# Substitutions in a helical minibinder against a Streptomyces DUF2267 protein

The starting design is a 76-residue minibinder that lays two helices across a mostly helical face of its target, a DUF2267 domain-containing protein from Streptomyces.

Target sequence, possibly a single domain of the protein: MPPELTPDQVMRAVAALEAAWASDDDALATLVQSGHGERSLAELVAQYGASRLQTVVLVATGIAHLDGAEQQEALTQWREGPVSLVTSVAMTMMSGWARAAGEDVQSTGDLARHALQAILSFTAIGDDPQGVRSLFAYLREDAVAHSS

Starting design: SSANGKPTPEEKAEMGREFDETFAEWKKLAAKAFKALDEMEEDPSKENKEEFLKEVRKNSPVLLKAVKQARKIIVN

In silico complex, binder last:
Amino acid sequence: MPPELTPDQVMRAVAALEAAWASDDDALATLVQSGHGERSLAELVAQYGASRLQTVVLVATGIAHLDGAEQQEALTQWREGPVSLVTSVAMTMMSGWARAAGEDVQSTGDLARHALQAILSFTAIGDDPQGVRSLFAYLREDAVAHSS
Amino acid sequence: SSANGKPTPEEKAEMGREFDETFAEWKKLAAKAFKALDEMEEDPSKENKEEFLKEVRKNSPVLLKAVKQARKIIVN
């Protein structure tokens, strides 16, 4: 498994999602610039997006609220269904997308928009701009809370 | 329509049919995207990367439609 994202990497991924949502190509162009030896922004977005998609799916299914044997049974049934296949393929495609995009601004922005739309599709937010802004605020707060 | 905002049995059946149709369309596009992914992973040339990006961009909107339909089924 790839290493977990650091809080700084999470903040960069969230900034990329927000910039892509706002169609802010200048912000995206700045964000894709990484130091030598650093993981690309596209890779961070793909990993972060897959992690968030998995979380919102488990919440939407009700599995996140279960525990013990009941949760394990629900996870087993979930994995056998076509919805889990679709979400698993979405995660694989985002990973491949990141490798193909490299540091290309437009391809990275397209990936970020895709990842955000997949996440939003499993929330009650839909297309509500205020809901989306609140999501970004929450994601930043969550990243900061886990940095200490 | 249902009294508690919950779909009727007929509405649930229609949601299932809509998802199945989208899923079938997605599977066709996914097969092409996976083939392009495999080729890019074996040979990460510019041409193969562009072909994968072309295929995944076609796949993306259908996948997102399937995800949205799947959520409707899950929460209802």
């Amino acid at each position: 498994m790839p290493p977990e994202l650091t809080p700084d990497q999470v903040m960069r991924a969230v900034a990329a999602l927000e910039a892509a949502w706002a169609s802010d190509d200048d912000a995206l162009a700045t964000l894709v610039q990484s130091g030598h030896g650093e993981r690309s922004l596209a890779e961070l977005v793909a990993q972060y997006g897959a992690s968030r998609l998995q979380t919102v799916v488990l919440v939407a299914t009700g599995i996140a609220h279960l525990d013990g044997a009941e949760q394990q049974e629900a996870l087993t049934q979930w994995r056998e269904g076509p919805v889990s296949l679709v979400t698993s393929v979405a995660m694989t495609m985002m990973s491949g997308w990141a490798r193909a995009a490299g540091e290309d601004v437009q391809s990275t922005g397209d990936l970020a928009r895709h990842a955000l739309q997949a996440i939003l599709s499993f929330t009650a937010i839909g297309d509500d701009p205020q809901g989306v802004r609140s999501l970004f605020a929450y994601l930043r707060e969550d990243a900061v809370a886990h940095s200490s | 329509s249902s009294a508690n905002g919950k779909p009727t049995p007929e509405e649930k059946a229609e949601m299932g049919r809509e998802f199945d149709e989208t899923f079938a369309e997605w599977k066709k596009l996914a097969a092409k995207a996976f083939k392009a992914l495999d080729e890019m992973e074996e040979d990460p040339s510019k041409e193969n990367k562009e072909e994968f990006l072309k295929e995944v961009r076609k796949n993306s909107p259908v996948l997102l439609k399937a995800v949205k339909q799947a959520r409707k089924i899950i929460v209802n």

The binder's first helix follows the target from Pro82 to Ala100, presenting aromatic side chains and a salt bridge. The second covers target Trp97, His114 and Phe122, and reaches a loop at Thr123. All structures and outcomes described here are model predictions, not experimental results. Each mutant is made from the best design so far and compared with it.

## Ala30Leu + Leu37Pro

In the binder's first helix, Ala30 has no lasting target contact, while Leu37 grazes target Thr92, Gly96 and Arg99. Together, the substitutions are predicted to destabilize the complex severely. Leu30 only brushes target Val89, Pro37 makes no consistent contact, and packing shifts around target Met93 and Trp97. Proline probably disrupts the helix by removing a backbone hydrogen bond, although it is not tested alone.

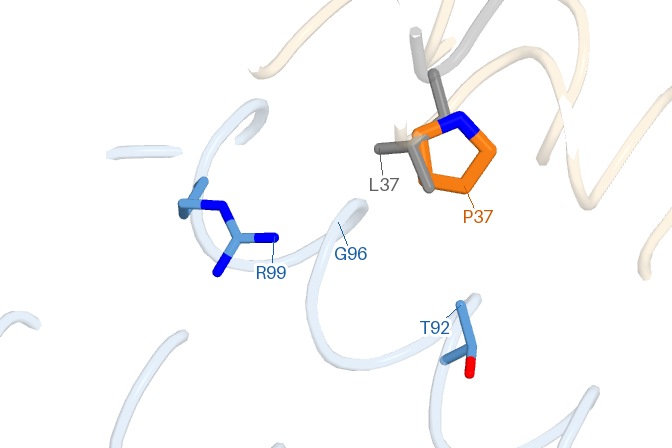
Leu37Pro beside target Thr92, Gly96 and Arg99, with the old side chain in gray, the new one in orange and target residues in blue. Dashes in these pictures mark polar contacts in a single prediction; some don't hold up in repeat predictions, and the text doesn't count them.

## Leu64Arg

Leu64, in the binder's second helix, rests against target His114, Gln117 and Ala118. With arginine here, the predicted effect is strongly negative. Arg64 keeps target Gln117 and forms a salt bridge with Asp127, but leaves His114 and Ala118, while binder Arg57 loses its hydrogen bond to target Ser107. The new charge pair apparently cannot replace the close nonpolar fit of leucine.

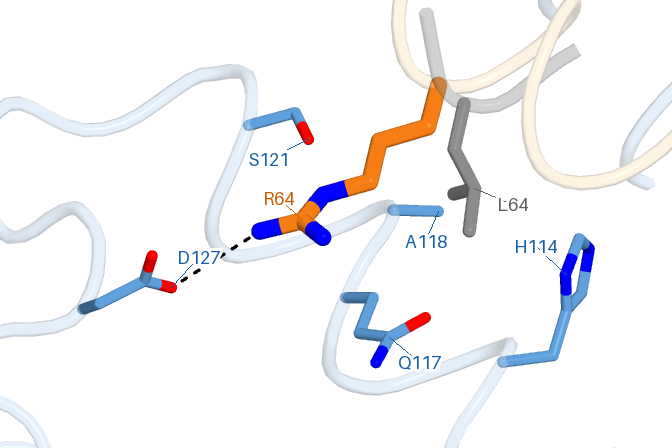
Leu64Arg with target His114, Gln117, Ala118 and Asp127.

## Glu41His + Ile74Arg

Binder Glu41 forms a salt bridge from the first helix to target Arg99, and Ile74, near the end of the second, contacts target Ala60, Thr61, Trp78 and Phe122. This mutant is predicted to bind far worse. His41 touches Arg99 without the salt bridge, and Arg74 retains only a glancing contact with Thr61. Losing the charge pair, bringing a charge to a largely nonpolar patch, or both could be responsible.

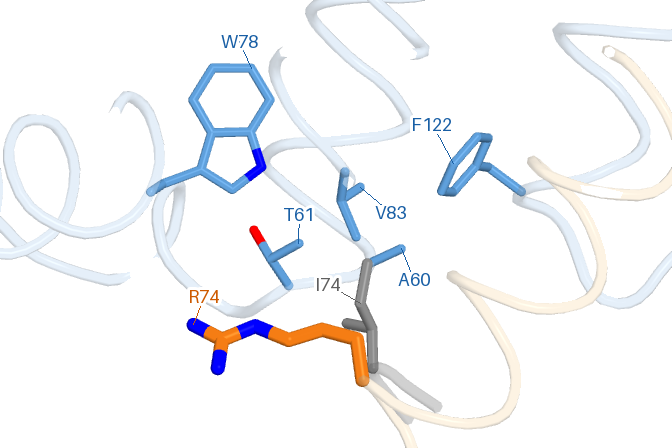
Ile74Arg with target Ala60, Thr61, Trp78 and Phe122.

## Glu41Asp + Arg71Tyr

Binder Glu41 pairs with target Arg99, while Arg71, in the second helix, lies against target Phe122 and hydrogen bonds to the Thr123 backbone. The pair is predicted to stabilize the complex, and both substitutions are carried forward.

The shorter Asp41 preserves the salt bridge. Tyr71 spreads over target Ala60, Ser121, Phe122 and Thr123 and hydrogen bonds to the Ala124 backbone. Broader packing by the ring is a plausible reason, but the contributions of the two substitutions cannot be separated.

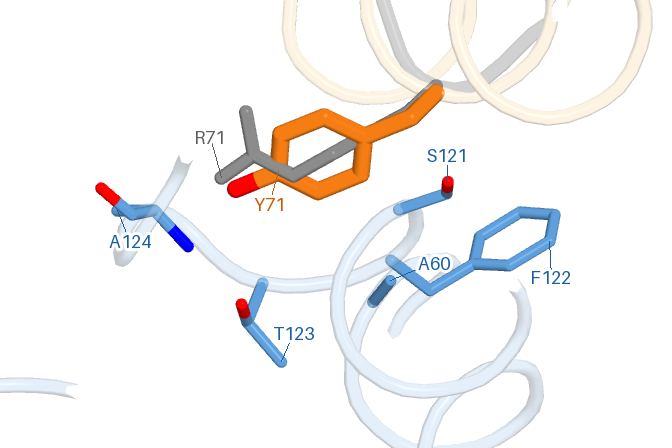
Arg71Tyr with target Ala60 and Ser121 through Ala124.

## Ala30Met

In the best design so far, Ala30 of the first helix lightly touches target Met93. Methionine leaves predicted binding about the same and is not kept. Met30 reaches target Val89, so there seems to be room for a longer, flexible side chain, but little reward for filling it.

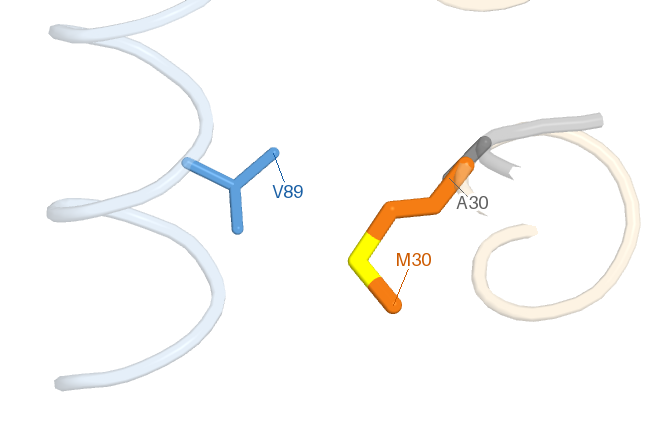
Ala30Met with target Val89.

## Leu53Phe + Leu64Ile

On the binder's second helix, Leu53 contacts target Trp97 and Ala100, and Leu64 contacts target His114, Gln117 and Ala118. The combination is expected to hurt. Phe53 keeps the same partners, but Ile64 loses His114. As with Leu64Arg, binder Arg57 and Ser60 also lose their respective contacts with target Ser107 and Trp97. This shared pattern suggests that leucine's shape matters at position 64, though the bulkier Phe53 may contribute.

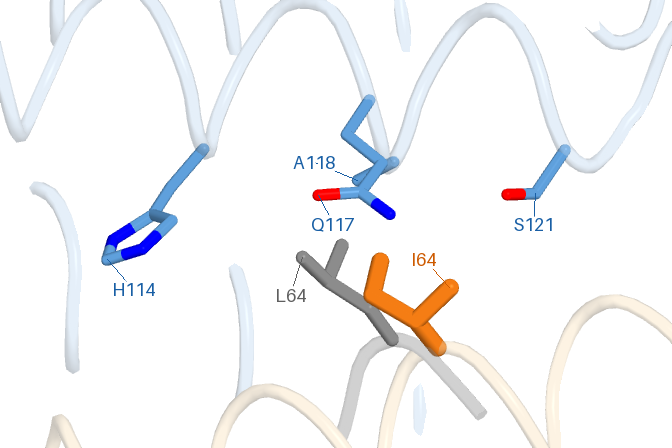
Leu64Ile with target His114, Gln117, Ala118 and Ser121.

## Lys68Arg

Lys68 extends from the binder's second helix onto target Ser121. The predicted effect of arginine is neutral, so lysine stays. Arg68 adds hydrogen bonds to target Gln117 and Ser121, but these may do little more than replace bonds that the same groups would make with water.

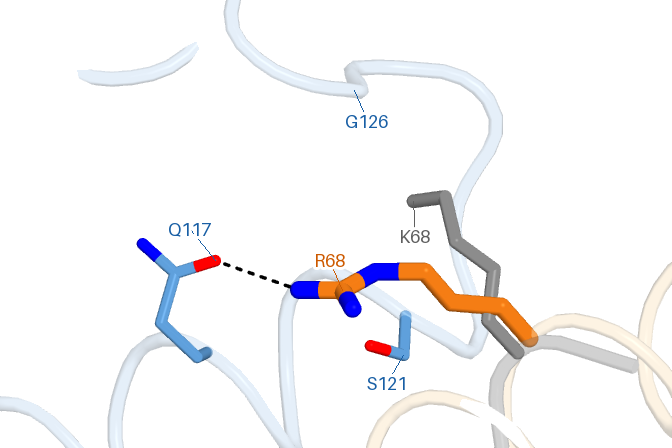
Lys68Arg with target Gln117, Ser121 and Gly126.

## Leu63Ile

Binder Leu63, in the second helix, sits against target Ala90 and His114. Isoleucine is expected neither to help nor to hurt, and is not adopted. Ile63 makes only faint contact with target Val86, Ala90 and His114, while binder Phe19 gains target Val83. Close packing by leucine therefore seems to contribute little here.

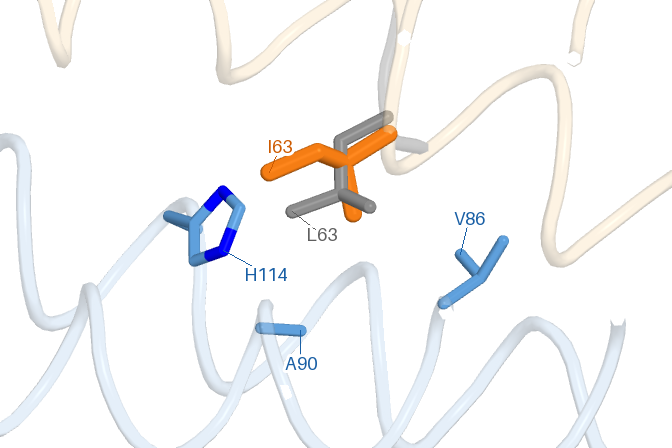
Leu63Ile with target Val86, Ala90 and His114.

## Leu63Glu

The same binder leucine, next to target Ala90 and His114, is exchanged for an acidic residue. The mutant is predicted to bind better and becomes the best design so far. Glu63 keeps both contacts and adds a hydrogen bond to His114. Its carbon chain probably preserves the packing while its carboxylate gives the histidine a polar partner, which neither leucine nor isoleucine can supply.

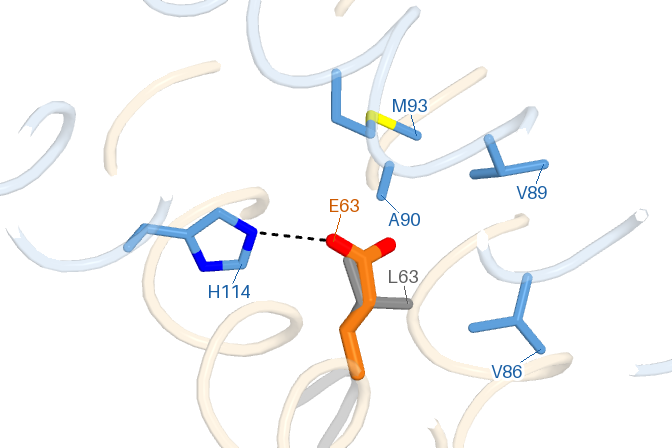
Leu63Glu with target Val86, Ala90, Met93 and His114.

## Phe19Val

Phe19, early in the binder's first helix, covers target Pro82 and Val83. Shrinking it to valine makes little difference to predicted stability, and phenylalanine is retained. Val19 has no persistent target contact, and the second helix gains some contacts while losing others. The ring may be dispensable at this edge of the interface, or the repacking may compensate.

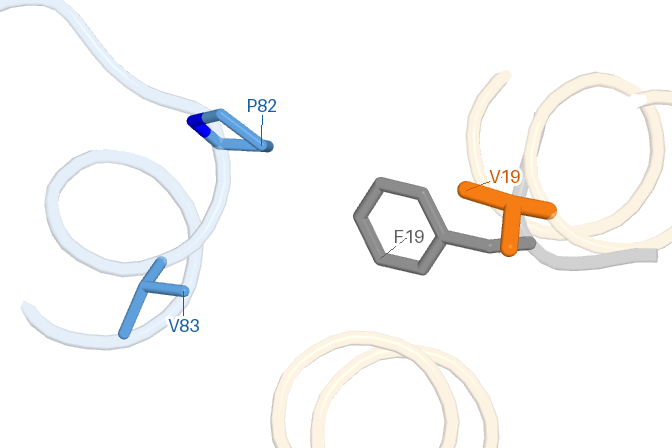
Phe19Val with target Pro82 and Val83.

## Lys68Ser

This substitution removes the length and charge of binder Lys68, which leans on target Ser121. Predicted binding is essentially unchanged, and serine is not carried forward. Ser68 scarcely reaches Ser121, suggesting that neither this contact nor the positive charge matters much.

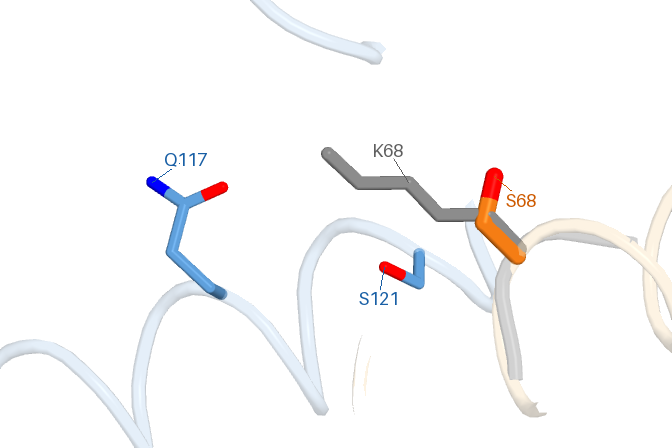
Lys68Ser with target Gln117 and Ser121.

## Met40Tyr

Met40, in the binder's first helix, lies over target Gly96 and Ala100. The tyrosine mutant is predicted to bind about as well, so methionine remains. Tyr40 keeps Ala100 but leaves Gly96, which binder Leu37 now covers. Elsewhere, binder Phe52 gains target Ala100 and binder Leu53 loses target Trp97, so gains and losses may cancel.

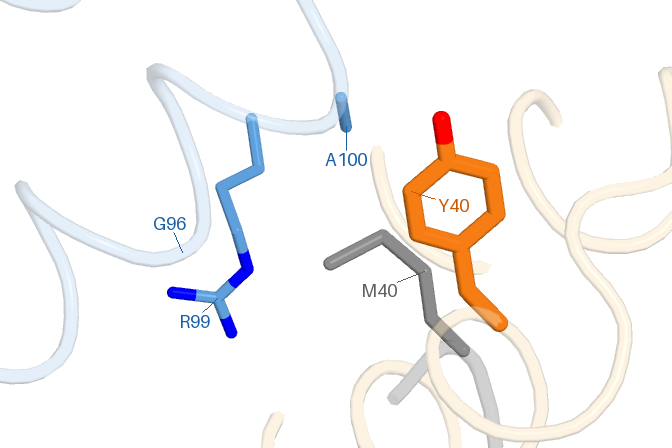
Met40Tyr with target Gly96, Arg99 and Ala100.

## Val67Met

Val67, in the binder's second helix, touches target Ser121 and Phe122. The predicted effect of methionine is positive, and it joins the best design so far. Met67 gives up Ser121 but keeps Phe122 and extends to target Val86, Thr87 and Ala118, while binder Tyr71 settles against target Ala124. The longer, unbranched side chain likely fills space between target helices that valine cannot reach.

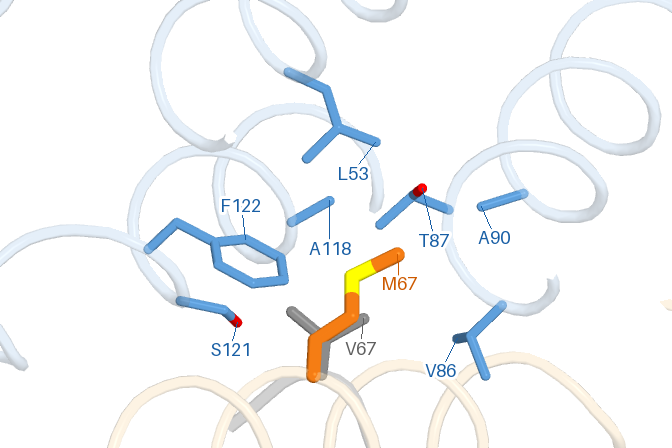
Val67Met with target Val86, Thr87, Ala118, Ser121 and Phe122.

## Lys68Leu

Binder Lys68, still against target Ser121, is replaced by a branched nonpolar residue. The substitution is expected to hurt badly. Leu68 contacts target Val83 and Phe122 instead, while binder Glu63 loses its packing against target His114 and binder Met67 loses target Thr87. These changes suggest that the binder shifts as leucine seeks a nonpolar site. Losing lysine is unlikely to be the cause, since serine is tolerated.

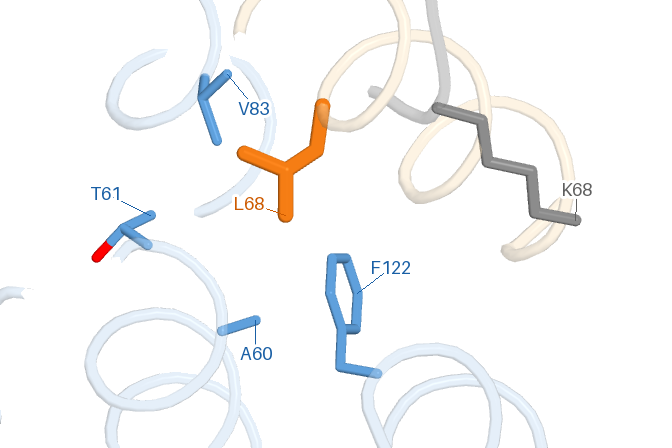
Lys68Leu, with the old binder overlaid on the new pose, beside target Ala60, Thr61, Val83 and Phe122.

## Tyr71Phe

Binder Tyr71 covers target Ala60 and Ser121 through Ala124, and hydrogen bonds to the Ala124 backbone. Removing its hydroxyl has no appreciable predicted effect, and tyrosine stays. Phe71 loses the hydrogen bond but keeps all the packing, which implies that the ring matters more than the hydroxyl.

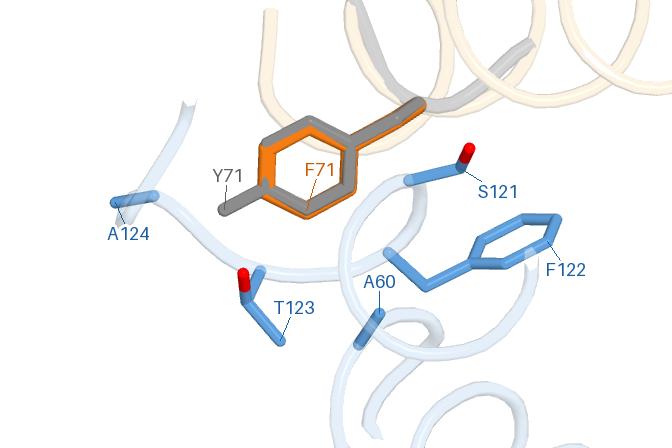
Tyr71Phe with target Ala60 and Ser121 through Ala124.

## Phe34Leu + Leu37Val

In the binder's first helix, Phe34 meets target Val89, Thr92 and Met93, while Leu37 skims target Thr92, Gly96 and Arg99. The complex is predicted to be about as stable with the smaller residues, and neither is kept. Both lose Thr92 but retain their other partners, so that contact appears to add little.

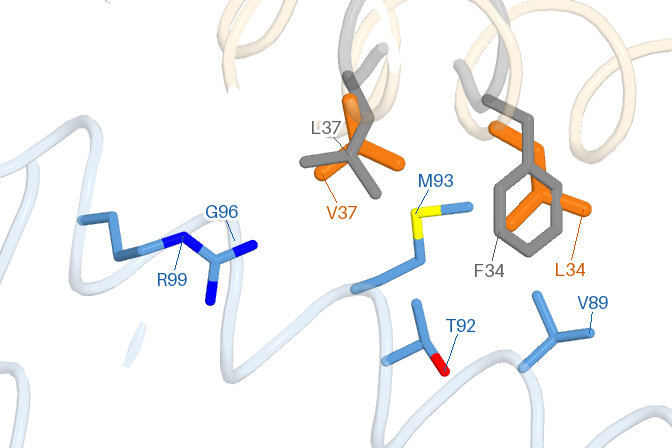
Phe34Leu + Leu37Val with target Val89, Thr92, Met93, Gly96 and Arg99.

## Phe34His + Lys68Met

This mutant alters both binder helices, where Phe34 contacts target Val89, Thr92 and Met93, and Lys68 contacts target Ser121. Predicted binding holds roughly level, leaving the best design so far unchanged. His34 keeps only Met93, again suggesting a tolerant position. Met68 stays on Ser121, so nonpolar character alone seems not to explain Lys68Leu; the branched shape of leucine may be what differs.

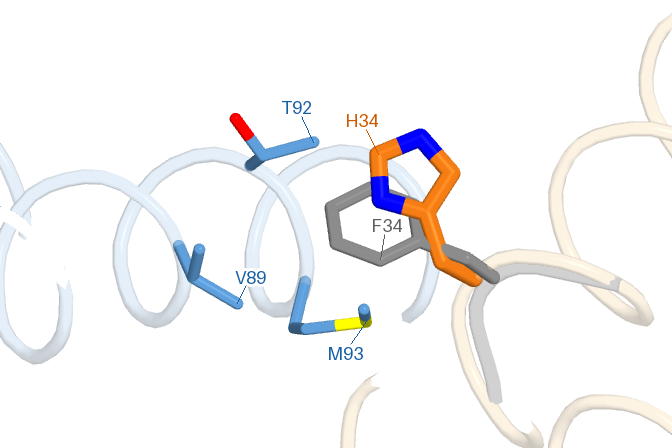
Phe34His with target Val89, Thr92 and Met93.

## Lys49Arg

Lys49, near the start of the binder's second helix, rests on target Ala100. Arginine is predicted neither to stabilize nor to destabilize the complex, and is not adopted. Arg49 makes the same contact and finds no new partner, so the two long, basic side chains appear interchangeable here.

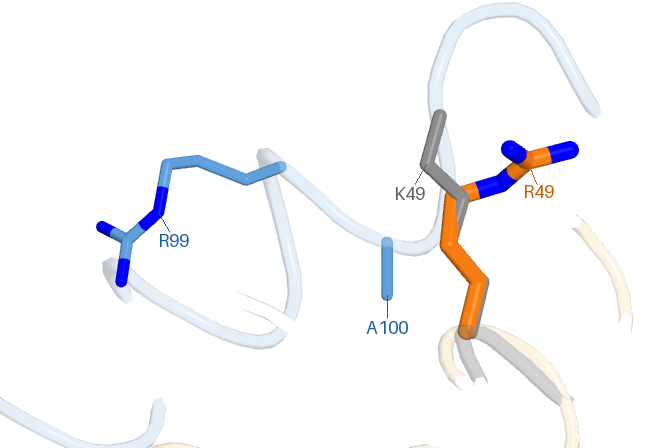
Lys49Arg with target Arg99 and Ala100.

## The resulting design

The best design overall carries Glu41Asp + Leu63Glu + Val67Met + Arg71Tyr. It is predicted to bind far better than the starting design, and its interface is modelled with confidence.

Final sequence: SSANGKPTPEEKAEMGREFDETFAEWKKLAAKAFKALDEMDEDPSKENKEEFLKEVRKNSPVELKAMKQAYKIIVN

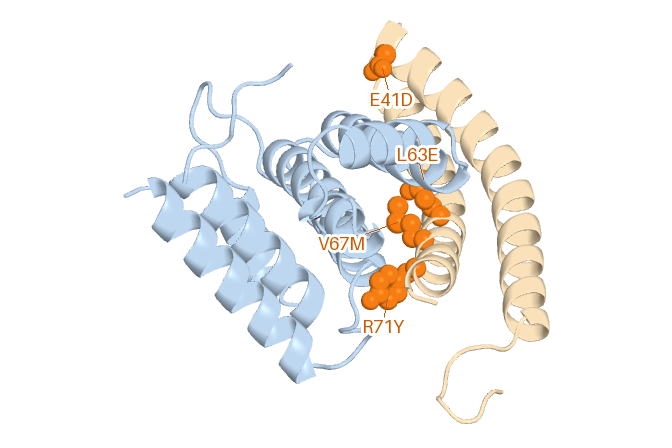
The whole final complex, with the target in pale blue, the binder in pale orange and side chains that differ from the start as orange spheres.

## What this target wants from a binder

The predictions favor an interface carried largely by the binder's second helix. They prefer glutamate at 63 to hydrogen bond with target His114, leucine at 64 against target His114, Gln117 and Ala118, and methionine at 67 to reach between the target's helices. An aromatic ring at 71 suits the loop beside target Phe122, and isoleucine at 74 suits the neighboring nonpolar patch, though both preferences rest partly on paired substitutions.

The favored design also keeps an acidic residue at 41 opposite target Arg99. Binder Phe23, Trp26, Phe52 and Val56 supply nonpolar packing, and Arg57 and Ser60 supply polar contacts, but none of these six is varied. Binder positions 19, 34, 40 and 49 accept the replacements tried with little predicted change.

The predictions argue against arginine at 64 and against leucine at the otherwise tolerant position 68. Less certainly, they also disfavor proline within the first helix, isoleucine at 64, arginine at 74 and loss of the acid at 41. An added hydrogen bond or salt bridge is not enough to improve predicted binding, especially when it comes at the expense of existing packing.